User: The target is the flagellar basal-body rod protein FlgF from Rhodospirillales.

Target sequence: MENQLYIGLSRQMALRRQLDVVANNVANMNTAGFRGERTLFEAAMEAGGRKPTDRIAFTIDRATYTDLRPGALTETGNPYDVALDGDGFLAVQTPDGVRYTRDGRLRRDADGTLVGPNGYPVLDDGRRPIVIPSESSKISIGSDGLLSADGTVVSRIAVFRFDTPQALKQTGDLLFDPPAGLEPRPAPDTRLVEGKTERSNVQGIVEIGRMMDLTRDYQAVTRMVDDGQDLLRSAINRLGKSS

Starting minibinder: SRNRRRIRHARLIAEAVVEAIAELGQDYRGDERYPRMFAQLTQALPDAPGLPDDQRRRFVREAVEQYDRRPPRDPDEVDRVVDGFAARIRAAAA

Backbone model:
Amino acid sequence: MENQLYIGLSRQMALRRQLDVVANNVANMNTAGFRGERTLFEAAMEAGGRKPTDRIAFTIDRATYTDLRPGALTETGNPYDVALDGDGFLAVQTPDGVRYTRDGRLRRDADGTLVGPNGYPVLDDGRRPIVIPSESSKISIGSDGLLSADGTVVSRIAVFRFDTPQALKQTGDLLFDPPAGLEPRPAPDTRLVEGKTERSNVQGIVEIGRMMDLTRDYQAVTRMVDDGQDLLRSAINRLGKSS
Amino acid sequence: SRNRRRIRHARLIAEAVVEAIAELGQDYRGDERYPRMFAQLTQALPDAPGLPDDQRRRFVREAVEQYDRRPPRDPDEVDRVVDGFAARIRAAAA
Repeated sequence: MENQLYIGLSRQMALRRQLDVVANNVANMNTAGFRGERTLFEAAMEAGGRKPTDRIAFTIDRATYTDLRPGALTETGNPYDVALDGDGFLAVQTPDGVRYTRDGRLRRDADGTLVGPNGYPVLDDGRRPIVIPSESSKISIGSDGLLSADGTVVSRIAVFRFDTPQALKQTGDLLFDPPAGLEPRPAPDTRLVEGKTERSNVQGIVEIGRMMDLTRDYQAVTRMVDDGQDLLRSAINRLGKSS
Repeated sequence: SRNRRRIRHARLIAEAVVEAIAELGQDYRGDERYPRMFAQLTQALPDAPGLPDDQRRRFVREAVEQYDRRPPRDPDEVDRVVDGFAARIRAAAA
């Protein structure tokens, strides 16, 4: 009986978490290389509708996982754009260490360094930044990662893979951070495709519809929780006044 | 972080869209133009500190209300309507 308000609050918090996940997917549905995130509850429902435990039904959904299915490749015609055909990730150097990405929208910064969209240096197969000569007018990226500037080899863009890629976490910068003990391995069989980007694997209209539904549900539950609290306060006030 | 701001931004737009549609007595299900407008507004409305949340909500409400008054006839007209609001939003954020 006393669990009715706790059930409502638990539901409200679970909807808030689902909203955060879906909002992240919607905010990034056009972000190259983005991988949609899903909740554990959502994954359990897709796996054949297994009945969740009572604890799952009333707890804050604390776990997400990344959908690693590849997105479609899109022709851009930009020689600095590259897509991965196959498993694997590009590596970038961040202030917090090496991070991994499927976002191949590369560019040359003011120093001639090859960087990702966030400005972090892309790493070569020696795990070092790649510097393109400032006088270069044309680059090409071979399927094996070989970067040439005006016909002269500059370096080889590194591609890495992981034994358990589902353990990777997508960070706030939309980069993948491997947990301790998960080591990157070279991915020599993964091909790079110049002039293309990999689309997000988020199905935009489906995800937007889900976000609108969750937003409506959250607002409805919030009103029910607020009304229940107001009713409880009113009942306490009457009991206090009956003396 | 930049992504945390983008998430909050997307949620603000969803709240404004859902509220405006409800106030108009409309239903967004089965009408892909509302999700398309939502998607374009999410991408077009800058996540910049110079545009307050209440002003973002106001722009979104105006877009939904304009759609209800003069529903676009085709996807190209939807794009033009949203581009017009996006230009106003960018100007306000500058």

Reply: All structures and outcomes here are computed predictions, not measurements, and real binding may differ.

User: What do I7V and I21E do together?

Reply: Predicted affinity increases, and this variant becomes the template. The binder's Ile21 only grazed target Met212, whereas Glu21 forms a salt bridge with target Arg216. The smaller Val7 keeps its contact with target Asn24 and adds Ala23. Both changes plausibly help, despite two hydrogen bonds lost elsewhere, but neither can be credited alone.

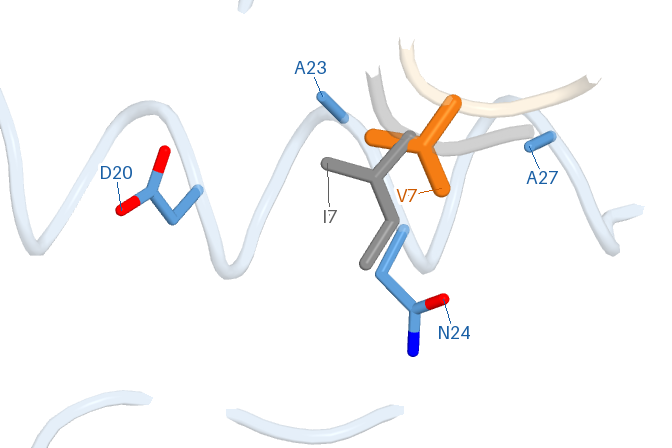
I7V, with the old side chain in gray, the new in orange, and target Asp20, Ala23, Asn24 and Ala27 in blue. Throughout, dashed lines are the polar contacts of just the one model drawn; only those that persist from model to model count as bonds in the text.

User: What about V17I?

Reply: Predicted affinity is about the same, so the template stays. Either side chain rests against target Met212, and the extra carbon finds no new partner.

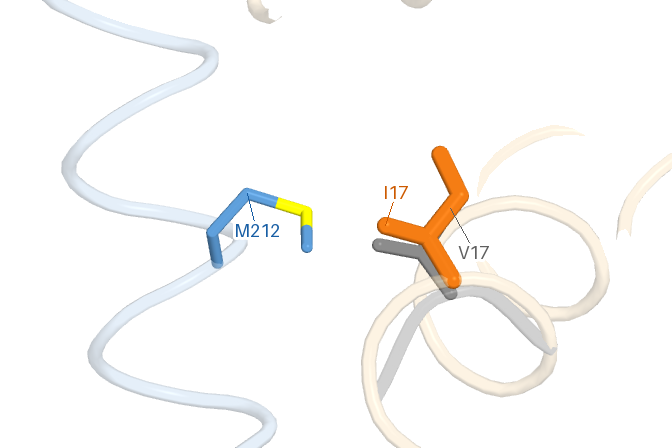
V17I beside target Met212.

User: And A14W with E15H?

Reply: This variant is expected to be a much weaker binder. Ala14 sat against target Met211 and Thr215; tryptophan meets Met211 and Met212, while binder Phe38 loses Met212. His15 gives up glutamate's marginal contacts with target Thr215 and Gln219. The bulky indole may crowd the interface, though the two effects are not separated.

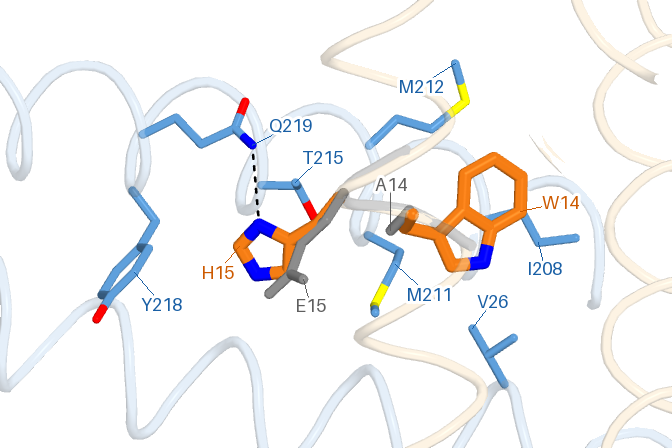
A14W and E15H, with target residues including Met211, Met212, Thr215 and Gln219.

User: How does Y34F fare?

Reply: It is level with the template by the score. Tyrosine skims target Met212 and phenylalanine skims Arg216, so the hydroxyl seems to matter little at this peripheral position.

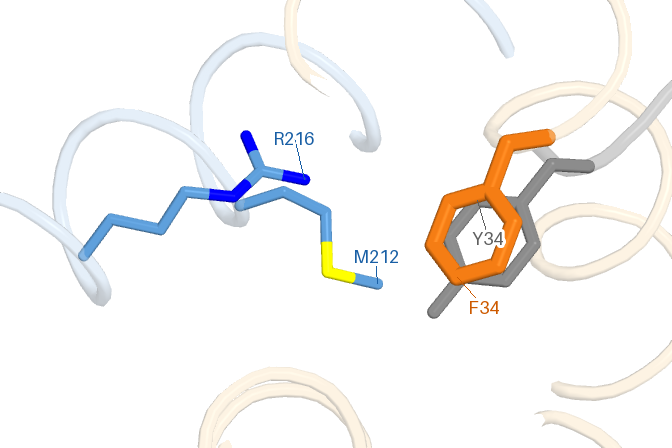
Y34F near target Met212 and Arg216.

User: What happens with V7L?

Reply: Predicted affinity decreases sharply. Leucine touches target Ala23 and Asn24 just as valine does, so the contacts don't explain the drop. Its greater length and different branching may fit poorly against that helix.

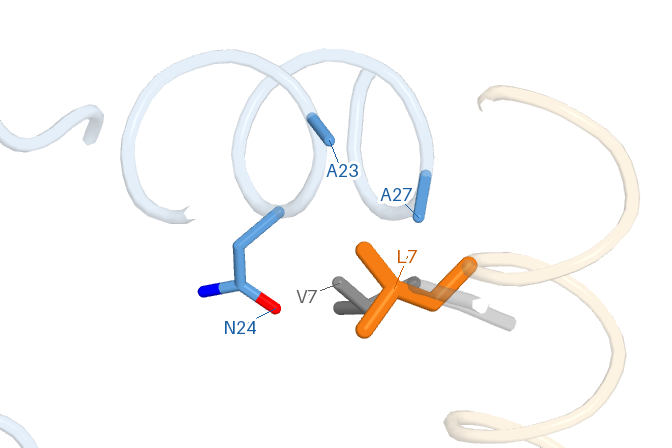
V7L facing target Ala23, Asn24 and Ala27.

User: What about N3F plus F38Y?

Reply: The pair is far inferior by the score. Binder Asn3 hydrogen-bonds to target Asn24 and Asn28 and leans on Leu174; phenylalanine cannot make those bonds and only brushes the surface. Tyr38 retains the contacts with target Ile208 and Met212. Position 3 is the likelier cause, but the added hydroxyl at 38 could contribute.

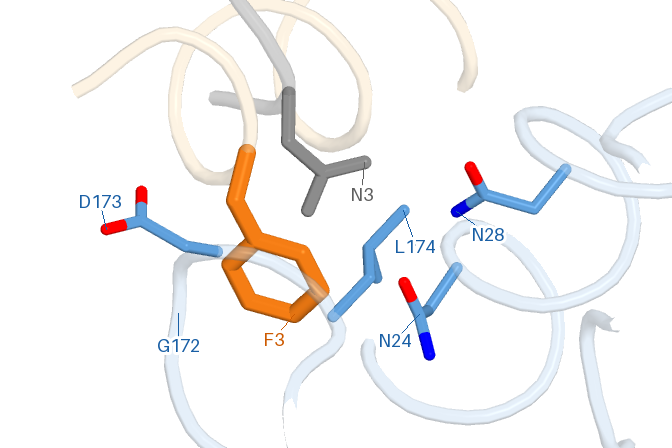
N3F, with target residues including Asn24, Asn28 and Leu174.

User: And N3H?

Reply: A weaker binder is expected. Histidine keeps the hydrogen bond to target Asn24 but loses Asn28 and Leu174, and binder Val7 loses its packing too. The ring appears to be a poor substitute for the small amide.

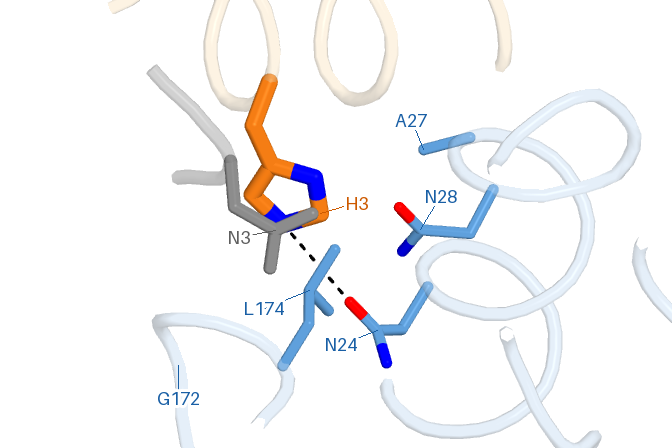
N3H, with target residues including Asn24, Asn28 and Leu174.

User: What does V18A do?

Reply: Predicted affinity decreases. Valine nestles against Thr215, Arg216 and Gln219 on a target helix, and alanine hardly reaches them. Removing two methyl groups probably leaves a gap.

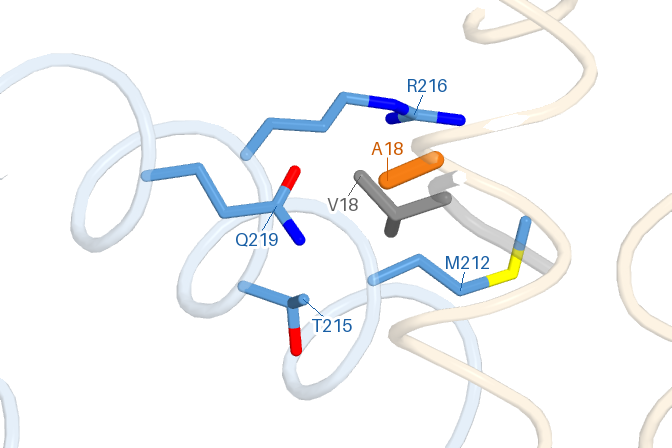
V18A opposite target Met212, Thr215, Arg216 and Gln219.

User: How about F38L?

Reply: This variant is expected to be a stronger binder and becomes the template. From the binder's second helix, both side chains contact target Ile208 and Met212, so the partners alone don't explain the gain. Leucine may fit this hydrophobic patch more comfortably than a rigid ring.

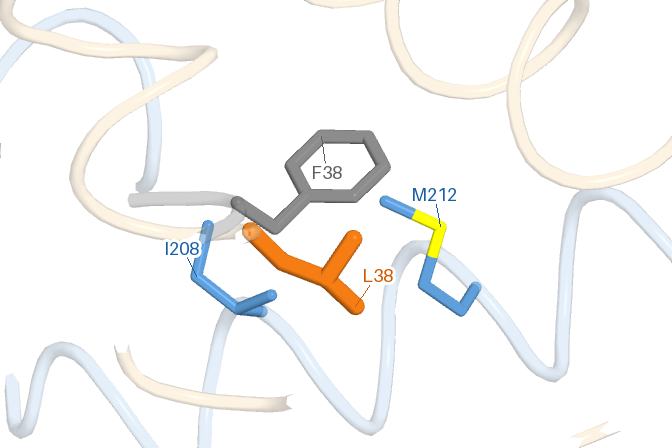
F38L against target Ile208 and Met212.

User: And R11K?

Reply: Predicted affinity is essentially unchanged, and the template keeps Arg11. Lysine preserves the salt bridge with target Asp20 and the contact with Ala23, which seems sufficient even without Leu19.

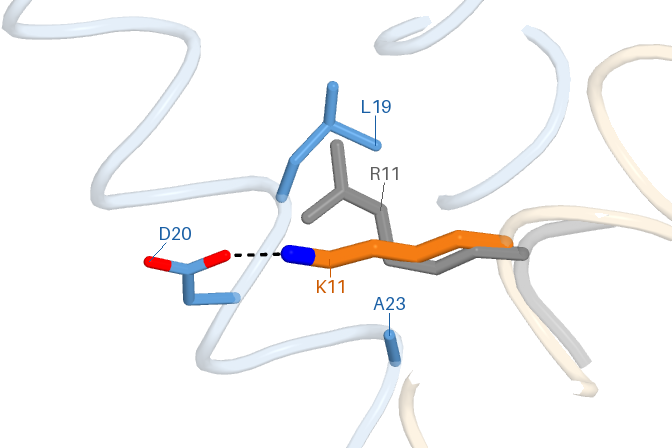
R11K near target Leu19, Asp20 and Ala23.

User: What do E21D and D27W do together?

Reply: Predicted affinity decreases greatly. Asp21, one carbon shorter than glutamate, loses the salt bridge to target Arg216. In the binder's loop, Asp27 lightly touched that arginine, while tryptophan has no lasting contact. Binder Leu38 also loses target Met212. Withdrawing negative charge from around Arg216 is a plausible cause, though neither mutation is isolated.

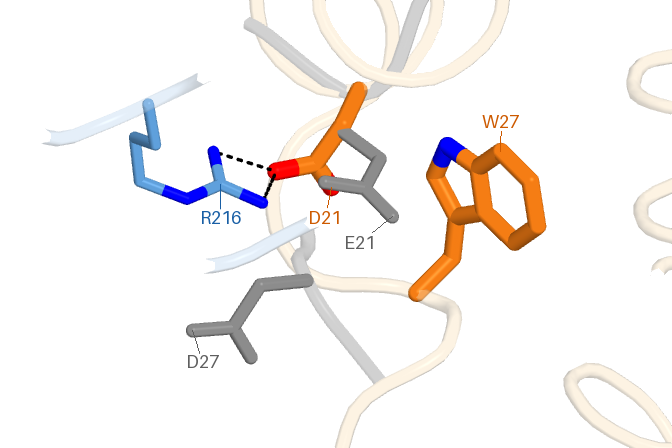
E21D and D27W with target Arg216.

User: How does R6S fare?

Reply: It is inferior by the score. Binder Arg6 lies against target Ala27 and hydrogen-bonds to its backbone, as well as to Asn28 and Thr31. Serine scarcely reaches Ala27 and is presumably too short to replace those bonds.

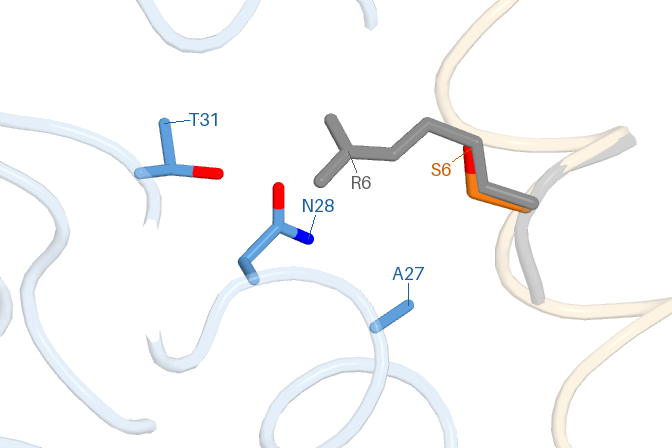
R6S near target Ala27, Asn28 and Thr31.

User: What about R36D?

Reply: Predicted affinity holds steady, and the template stays. Both residues only graze target Ile205, which may be why reversing the charge matters so little.

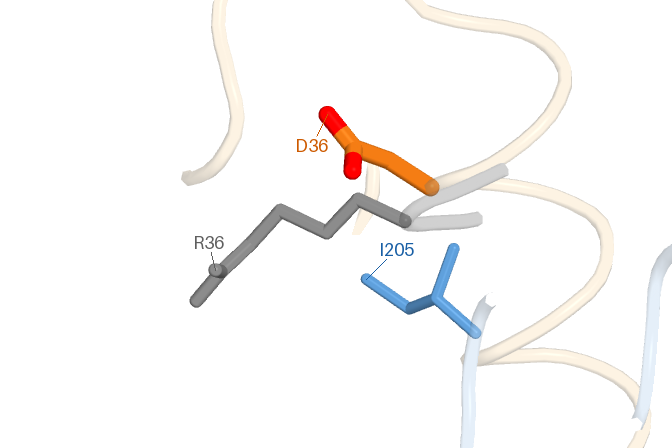
R36D beside target Ile205.

User: And N3Q with Q55T?

Reply: This variant is expected to bind more weakly. Gln3 hydrogen-bonds to target Asn24 but loses Asn28 and Leu174. Position 55, in the binder's third helix, has no stable target contact before or after, so suspicion falls on position 3.

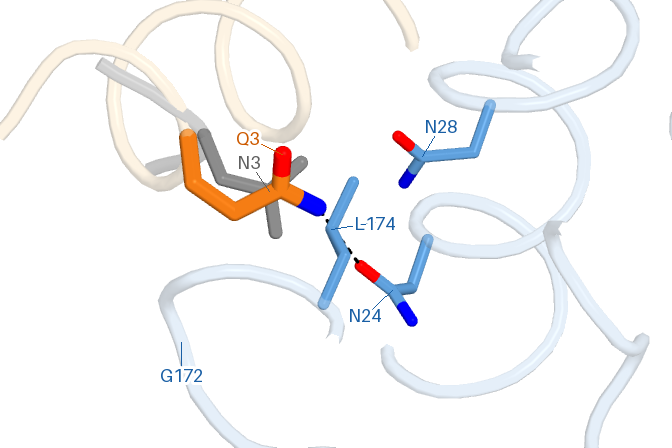
N3Q from the paired variant, with target Asn24, Asn28, Gly172 and Leu174.

User: What does N3Q do alone?

Reply: Predicted affinity decreases here too, so Q55T is not needed for a loss. This time glutamine bonds to both target Asn24 and Asn28, yet still lacks the Leu174 contact. That suggests asparagine's compact fit matters along with its hydrogen bonds.

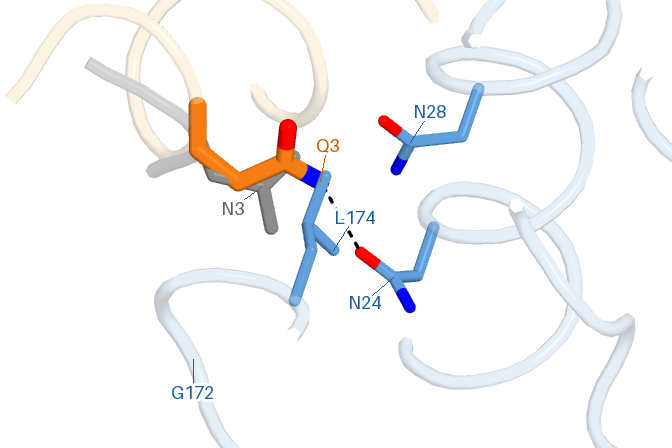
N3Q alone, with target Asn24, Asn28, Gly172 and Leu174.

User: How about R11Y?

Reply: It roughly ties with the template by the score and is not carried forward. Tyrosine replaces the salt bridge to target Asp20 with hydrogen bonds, keeps Leu19 and Ala23, and adds Arg16 and Met211. Broader packing may offset the lost charge pairing.

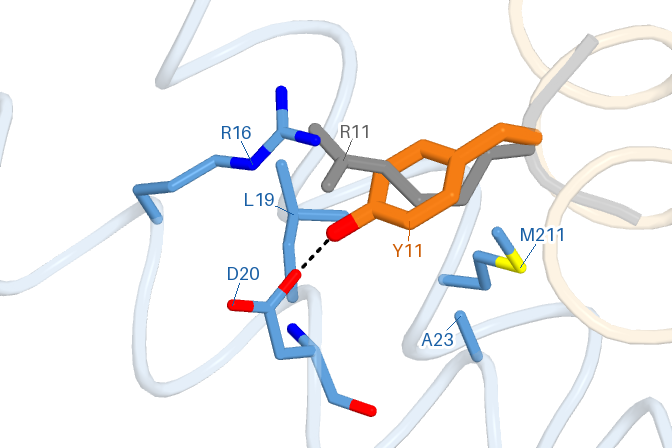
R11Y among target Arg16, Leu19, Asp20, Ala23 and Met211.

User: What happens with P46L?

Reply: Predicted affinity increases, making this the template. Proline had no steady target contact, whereas leucine rests on target Ala27. Along the same binder helix, Ala39, Thr42 and Gln43 gain contacts with target Ile205, Met29 and Asn30, respectively, although Gln43 lets go of Val26 and Met29. The benefit may come from new packing, a more regular helix without proline, or both.

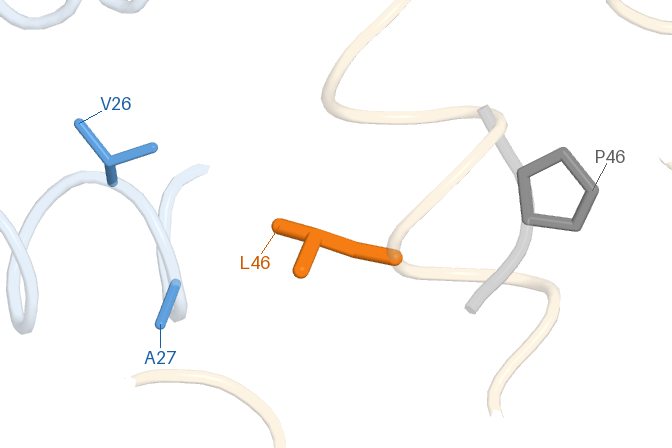
P46L near target Val26 and Ala27, with the old binder laid onto the new pose.

User: Which design ranks highest overall?

Reply: The variant carrying I7V, I21E, F38L and P46L. It is far superior to the start by the score, and its interface is predicted with confidence.

Its sequence: SRNRRRVRHARLIAEAVVEAEAELGQDYRGDERYPRMLAQLTQALLDAPGLPDDQRRRFVREAVEQYDRRPPRDPDEVDRVVDGFAARIRAAAA

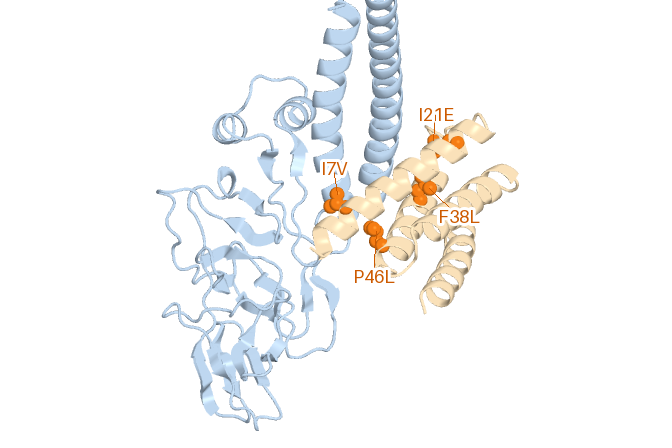
The whole final complex, with the target pale blue, the binder pale orange and side chains that differ from the start as orange spheres.

User: So what does this target want from a binder?

Reply: The predictions favor two binder helices that combine hydrophobic packing with well-placed polar groups. Binder Ala14, Val17, Val18 and Leu38 cover the target helix from Ile208 to Arg216. Position 18 prefers valine to alanine, 38 prefers leucine to phenylalanine, 17 accepts valine or isoleucine, and 14 is probably best kept small. Against the target's Ala23 to Ala27 stretch, valine is favored at binder position 7 and leucine at 46.

Among polar contacts, the predictions favor binder Asn3 for target Asn24 and Asn28, a long donor like Arg6 for the target's Ala27 backbone, and, judging from paired mutations, Glu21 for target Arg216. Binder position 11 can engage target Asp20 with arginine, lysine or tyrosine, while 34 and 36 tolerate the changes tried.

They argue against larger residues at 3, leucine at 7 and short side chains at 6 or 18. Less certainly, because these mutations come only in pairs, they also disfavor tryptophan at 14 and a shorter acid at 21.